# An antibody Fv against a ParB/Sulfiredoxin domain-containing protein

The surface this antibody covers on its target, a ParB/Sulfiredoxin domain-containing protein, consists of short helices, the loop between them, the edge of a strand and the C-terminus. It mixes acidic side chains with hydrophobic patches.

Target sequence: MTNVITISSQKFLDEEIVAEKIAAEDFTVFVSPSFEIDGEEYRLMLDGHHSFAAAKEAGVEPVIIEQDGTDNDTICLLNAGNIDDFLAVNRNDCDFYDISTGRDVW

Starting Fv: VH: QVQLQQSGPELVRPGASVKISCKASGYDFTKKAMNWVKQRPGQGLEWIGWILPGSGITKYNEKFKGKATLTVDKSSSTAFMQLSSLTSEDSAVYFCATPERNYLGYWGQGTTVTVSS VL: DIVMTQAAFSNPVTLGTSASISCRSSKSLYSITRSDSLYWYLQRPGQSPQLLIYRASRRLSGVPDRFSGSGSGTDFALRISRVEAEDVGVYYCGQGLQSPRTFGTGTKLELK

In silico complex, binder last:
Amino acid sequence: MTNVITISSQKFLDEEIVAEKIAAEDFTVFVSPSFEIDGEEYRLMLDGHHSFAAAKEAGVEPVIIEQDGTDNDTICLLNAGNIDDFLAVNRNDCDFYDISTGRDVW
Amino acid sequence: QVQLQQSGPELVRPGASVKISCKASGYDFTKKAMNWVKQRPGQGLEWIGWILPGSGITKYNEKFKGKATLTVDKSSSTAFMQLSSLTSEDSAVYFCATPERNYLGYWGQGTTVTVSS
Amino acid sequence: DIVMTQAAFSNPVTLGTSASISCRSSKSLYSITRSDSLYWYLQRPGQSPQLLIYRASRRLSGVPDRFSGSGSGTDFALRISRVEAEDVGVYYCGQGLQSPRTFGTGTKLELK
Repeated sequence: MTNVITISSQKFLDEEIVAEKIAAEDFTVFVSPSFEIDGEEYRLMLDGHHSFAAAKEAGVEPVIIEQDGTDNDTICLLNAGNIDDFLAVNRNDCDFYDISTGRDVW
Repeated sequence: QVQLQQSGPELVRPGASVKISCKASGYDFTKKAMNWVKQRPGQGLEWIGWILPGSGITKYNEKFKGKATLTVDKSSSTAFMQLSSLTSEDSAVYFCATPERNYLGYWGQGTTVTVSS
Repeated sequence: DIVMTQAAFSNPVTLGTSASISCRSSKSLYSITRSDSLYWYLQRPGQSPQLLIYRASRRLSGVPDRFSGSGSGTDFALRISRVEAEDVGVYYCGQGLQSPRTFGTGTKLELK
């Protein structure tokens, strides 16, 4: 069984937005299709960082929705096997980290 | 087993167009882009572009915009490349290829296109 | 575009000896994944290219251990120990760091 590591490159969170997500019960997180680096399977959190944080604070499981190229056109790079391009164009405010552990993955 | 079977050699005149095919088997045709690569002696390998068969979305190397047009027929798991306004510079071997882990992992056998007057 | 540079010919080698093929890129290939996005292909006579080495140094399953890749950043090499007749062909390096994908012009391995 392959364990898929969910990663992010966005650390900034606005506390007021997290509170709004809790109040609205909005715990939806959007991820990429999985891809392999060095034998490990990853997926990138593309959106819903505040909703993820809100789910953690509320003690509930987030709703995970995998996107495709019609939702986010950078996923076309991933499906074309241009993984390095996909990661580069999606890098936000930090290096990529495992959202479950907080540790950099590469 | 992933297999890519390309159409046979083409002898064409300058100014004409040619359409070559690449039939895929052994994997889900809609899940991987089909890439096309040009090989000329002394020029090495040049990436032409890719097409995502599920959506029809394409990406072209700027050098080949207007020269190459990529299409697919999902029902036959076949990708096509049309080359237009042929010149001697278009004489080459053309490969289709599918990606694997950020590289081109599976290649067709190649299709030779010869443009002569 | 990232330019990949290779010499057209390797020094001719005797069967059972070592060969080395160099590749240089116009830009560092070090990727966000902390590995070099450099790939080695072999095209044997009459065949299509096949991958040997990915991420500069990692052998694809089924590739003999006499093939090894090394280098980082902009300077890379493919070493072939104990060259066999089946190793004759053209070796291409290619980058996967950014679009468009680009390749070297190929280095032909010749036997004495």

All structures and changes in binding here come from computer prediction, with nothing measured at the bench. Binder residues carry H: or L: for the heavy or light chain, and target residues have no prefix. Numbering is sequential along each chain and follows no antibody scheme. Each variant is built on and compared with the reference, the best design so far.

At the start, the heavy chain covers Cys76, Asn79 and Ala80, while CDR-L1 reaches Ile37, Leu87, Phe96 and Trp106. Both chains bond to Asp84.

## The light chain's second line

L:Leu60Ala is predicted to be strongly deleterious. This CDR-L2 leucine has no persistent contact with the target, yet with alanine the complex has no reliable placement. The contacts do not explain the loss, though the leucine may support its own loop.

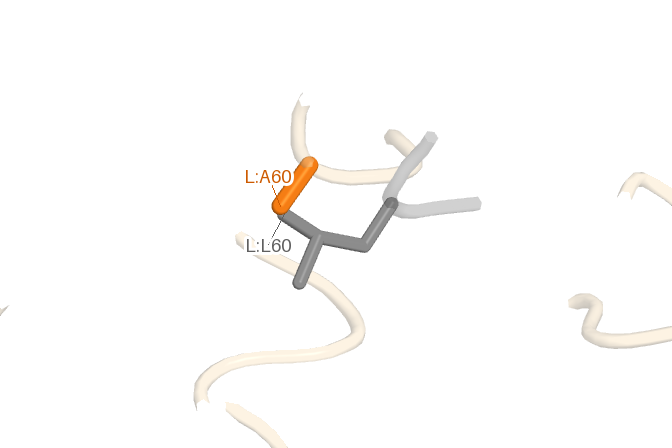
L:Leu60Ala, with the old side chain gray and the new one orange; target residues, blue in the close-ups, are too distant to appear here. Each close-up shows one of several predicted models, with close polar atoms joined by dashes; some don't hold up in repeat predictions, and the text doesn't count them.

With L:Tyr39Phe, predicted affinity decreases sharply. The CDR-L1 tyrosine only grazes Asp84, but removing its hydroxyl leaves the binding mode uncertain. A polar group may matter beside this carboxylate, even without a steady hydrogen bond.

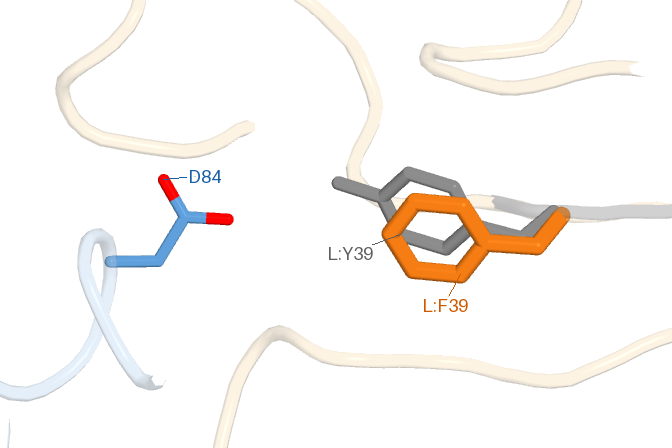
L:Tyr39Phe near Asp84, with the variant superimposed on the earlier pose.

## The heavy chain from Thr70 to Ala80

H:Leu52Met is predicted to improve binding. In CDR-H2, leucine rests against Cys76 and Asn79; methionine keeps both and also reaches Thr70. Its longer, flexible side chain plausibly spans helix and loop more easily.

Nearby, H:Ser55 gains a hydrogen bond to the Thr70 backbone and contact with Asp71, and H:Lys31 pairs with Asp68. Across the interface, L:Arg34 loses its salt bridges to Asp95 and Asp104. This variant becomes the reference.

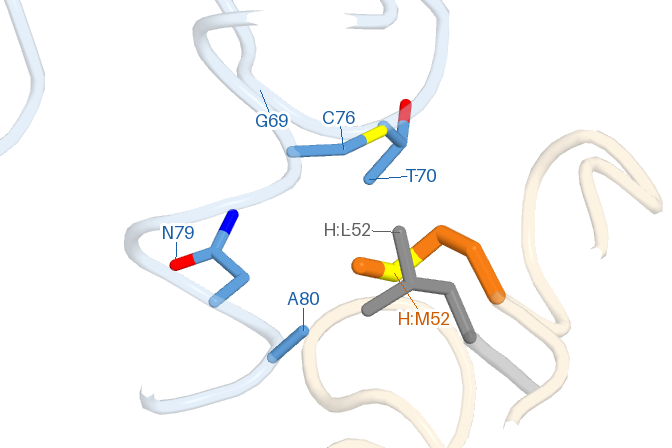
H:Leu52Met with Thr70, Cys76, Asn79 and Ala80.

Computed binding goes down steeply with H:Ala33Trp. The CDR-H1 alanine lies against Ala80, and its backbone forms a hydrogen bond with that of Asn79. The tryptophan variant finds no dependable pose, probably because so close an approach leaves no room for an indole ring.

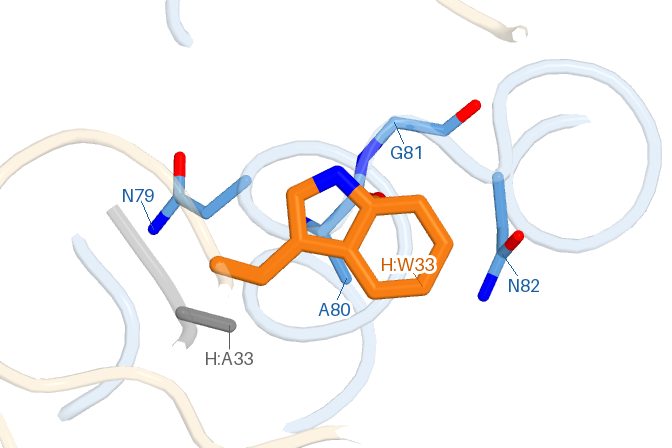
H:Ala33Trp beside Asn79, Ala80, Gly81 and Asn82.

For H:Ser55Lys, predicted affinity is much lower. Lysine touches Thr70 but loses serine's hydrogen bond to that backbone and its contact with Asp71. H:Met52 also leaves Thr70 and Cys76, and the H:Lys31 salt bridge disappears, although H:Ile57 now meets Cys76. The added charge finds no salt bridge despite the acids nearby, and seems instead to displace the loop.

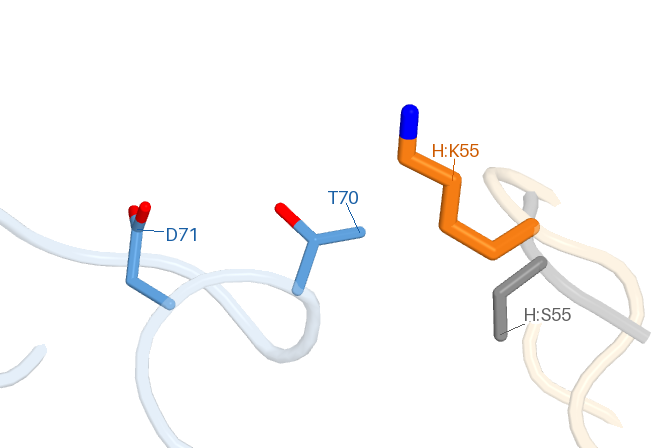
H:Ser55Lys next to Thr70 and Asp71.

## The flanks and the helix at Asp84

H:Ile57Lys + L:Thr33Ile is predicted to impair binding severely. In the reference, H:Ile57 leans on Asp71, while L:Thr33 in CDR-L1 sits against Ile37 and Trp106. The variant cannot be placed with confidence, and this pairing alone cannot show which substitution is responsible.

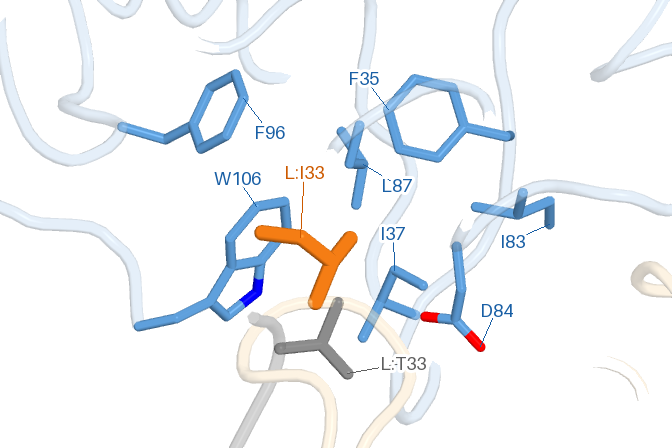
L:Thr33Ile among Ile37, Leu87, Phe96 and Trp106, with the variant superimposed on the earlier pose.

Predicted affinity decreases greatly with L:Gly96Tyr + L:Leu97Ile. Both CDR-L3 residues border Asp84, the glycine lightly and the leucine more closely, and the variant has no settled binding mode. A new ring could crowd the site, or branching nearer the backbone could reshape the loop; the effects cannot be separated.

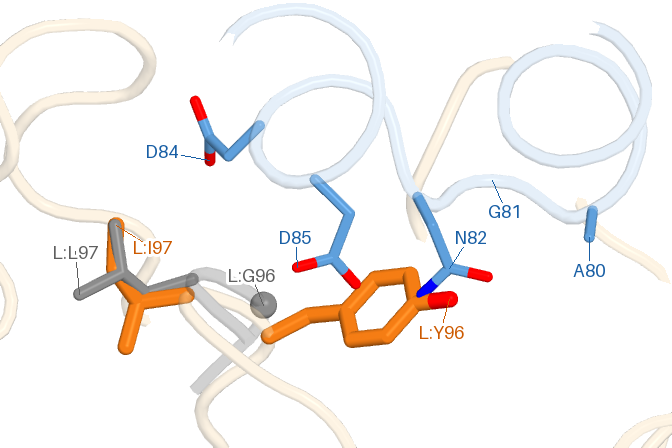
L:Gly96Tyr + L:Leu97Ile near Asn82, Asp84 and Asp85, with the variant superimposed on the earlier pose.

## Backbone hydrogen bonds at Thr70, Trp106 and Ile83

H:Ser55Tyr is predicted to be highly deleterious. Serine's bond to the Thr70 backbone and its contact with Asp71 give way to an uncertain pose. Tyrosine also has a hydroxyl, but holds it much farther out. Taken with the lysine variant, this suggests that the position needs a short side chain.

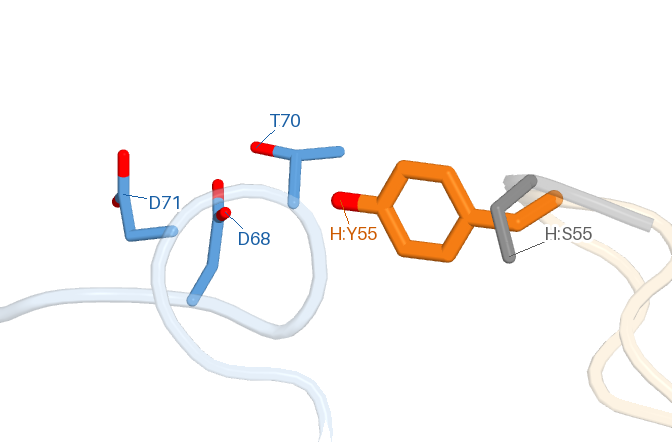
H:Ser55Tyr with Asp68, Thr70 and Asp71.

With L:Arg34Gln, computed binding goes far down. This CDR-L1 arginine lies along Trp106 and donates a hydrogen bond to its backbone, whereas glutamine yields no reliable complex. The earlier salt bridges are already absent from the reference, so arginine's reach, or its charge near the acidic C-terminus, is the likelier explanation.

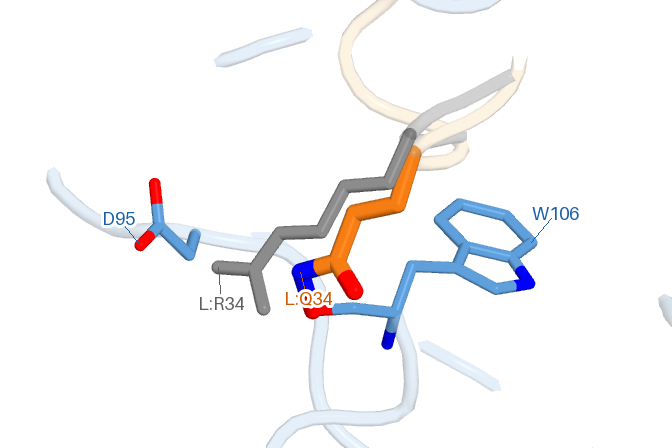
L:Arg34Gln near Asp95 and Trp106.

Predicted affinity is far lower for H:Asn102Gln + L:Thr33Ile. The CDR-H3 asparagine touches Ile83 and forms hydrogen bonds to its backbone and to Asp84, while the threonine contacts Ile37 and Trp106. No trustworthy pose remains. Suspicion falls on L:Thr33Ile, shared with an earlier unfavorable pair, but neither variant isolates it.

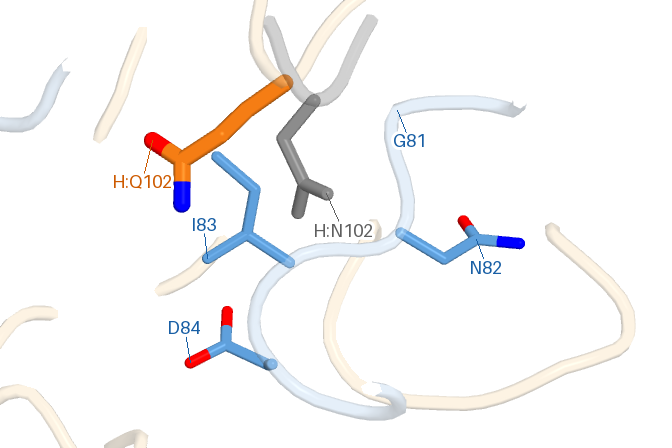
H:Asn102Gln beside Gly81, Asn82, Ile83 and Asp84.

## CDR-H3 and its neighbors

H:Lys32Gln + H:Asn102Gln is predicted to be beneficial. Position 32 in CDR-H1 only brushes Asn79, before and after. H:Gln102 gives up asparagine's hydrogen bonds, bonds instead to the Ser34 backbone, and nestles against Phe35, Leu78 and Ile83. Elsewhere, L:Tyr54 gains a hydrogen bond to Glu36 and L:Ile32 loses contact with Trp106.

The extra methylene appears to carry the amide across to the strand edge, although neither substitution can take sole credit. Both are carried into the new reference.

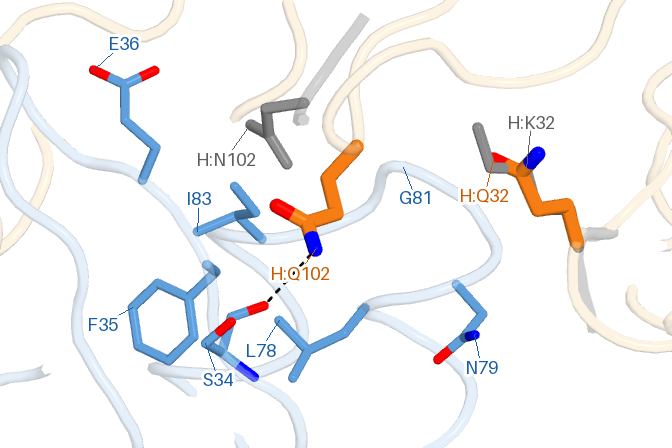
H:Lys32Gln + H:Asn102Gln with Ser34, Phe35, Leu78, Asn79 and Ile83, the old binder superimposed on the new pose.

H:Pro99Arg + L:Tyr39Ile is predicted to impair binding drastically. The CDR-H3 proline rests on Ala80 and Gly81, the tyrosine skims Asp84, and replacing both leaves the placement unresolved. Arginine may be too large here, and isoleucine lacks the hydroxyl just as phenylalanine does. Either could account for the result.

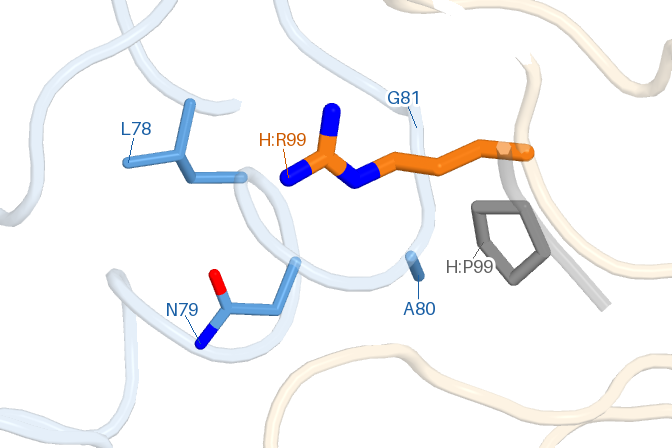
H:Pro99Arg facing Leu78, Asn79, Ala80 and Gly81.

## The loop at Asp71 and the patch at Trp106

With H:Ile57Lys alone, predicted affinity increases. Isoleucine merely touches Asp71; lysine keeps that contact and forms salt bridges to Asp71 and Asp73. Unlike position 55, this site apparently lets a lysine reach the carboxylates.

H:Asn35 also gains a hydrogen bond to the Ala80 backbone. Lost in exchange are the H:Pro99 contact with Gly81, the L:Arg58 salt bridge to Asp38 and the L:Arg101 bond to Asn82. The lysine joins the reference.

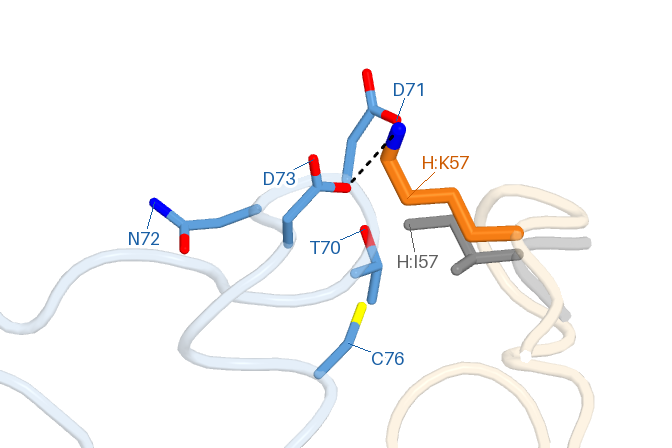
H:Ile57Lys with Asp71, Asp73 and Cys76.

L:Thr33Ile by itself sends computed binding sharply down. Threonine fits against Ile37 and Trp106, but isoleucine gives no credible pose, however attractive those hydrophobic neighbors look. The extra bulk or the missing hydroxyl may be at fault. This substitution could explain both earlier pairs containing it, since its partners each appear in favorable variants without it.

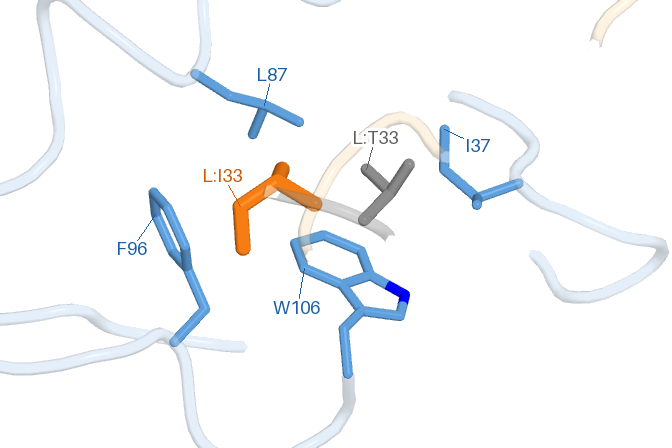
L:Thr33Ile with Ile37, Leu87, Phe96 and Trp106, the variant superimposed on the earlier pose.

For L:Thr33Ile + L:Arg58Lys, predicted affinity is again much lower. In the reference, the CDR-L2 arginine pairs with Glu36 and touches Asp38, while the threonine meets Ile37 and Trp106. The variant's pose is uncertain. Lysine preserves the charge, but its own effect is unknown because L:Thr33Ile suffices for such a loss.

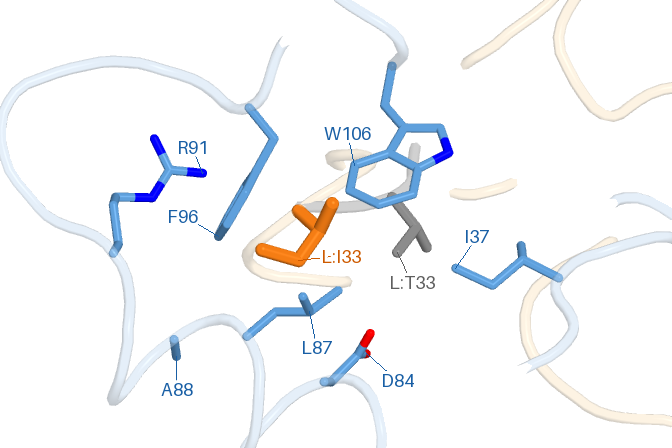
L:Thr33Ile near Ile37, Leu87, Phe96 and Trp106.

## The assembled interface

The best design overall carries H:Lys32Gln + H:Leu52Met + H:Ile57Lys + H:Asn102Gln, with the light chain unchanged. Its predicted affinity is much higher than that of the starting Fv, and the modelled interface is moderately confident.

Final Fv: VH: QVQLQQSGPELVRPGASVKISCKASGYDFTKQAMNWVKQRPGQGLEWIGWIMPGSGKTKYNEKFKGKATLTVDKSSSTAFMQLSSLTSEDSAVYFCATPERQYLGYWGQGTTVTVSS VL: DIVMTQAAFSNPVTLGTSASISCRSSKSLYSITRSDSLYWYLQRPGQSPQLLIYRASRRLSGVPDRFSGSGSGTDFALRISRVEAEDVGVYYCGQGLQSPRTFGTGTKLELK

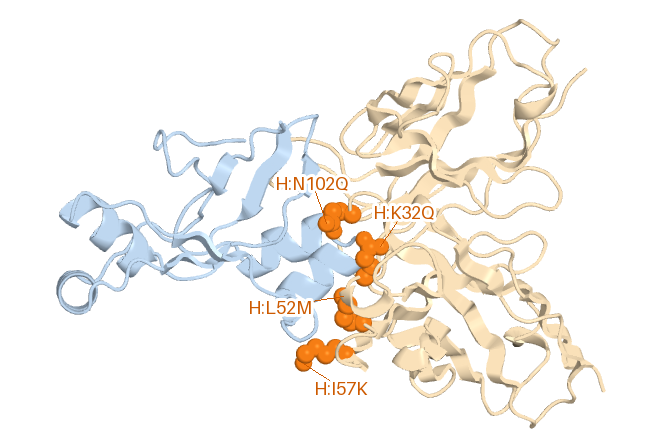
The final complex, with the target pale blue, the binder pale orange and the substituted side chains as orange spheres.

Along the target's Thr70 to Ala80 stretch, the predictions favor a flexible hydrophobic H:Met52, a short hydrogen-bonding H:Ser55, a positive H:Lys57 facing Asp71 and Asp73, and a small H:Ala33 against Ala80. They also favor the longer amide of H:Gln102 reaching toward Ser34, at least alongside H:Gln32.

On the light chain, they favor keeping L:Thr33 and L:Arg34 against Trp106, L:Tyr39 near Asp84, and L:Leu60 despite its distance from the target. Asp84 remains held by L:Ser31, L:Ser37 and L:Arg55, although these go untested.

The predictions argue against bulk at H:Ala33 or H:Ser55, isoleucine at L:Thr33, and removal of the L:Tyr39 hydroxyl or the L:Arg34 charge. Added positive charge on this acidic surface is favored where it can reach a carboxylate without disturbing a close fit.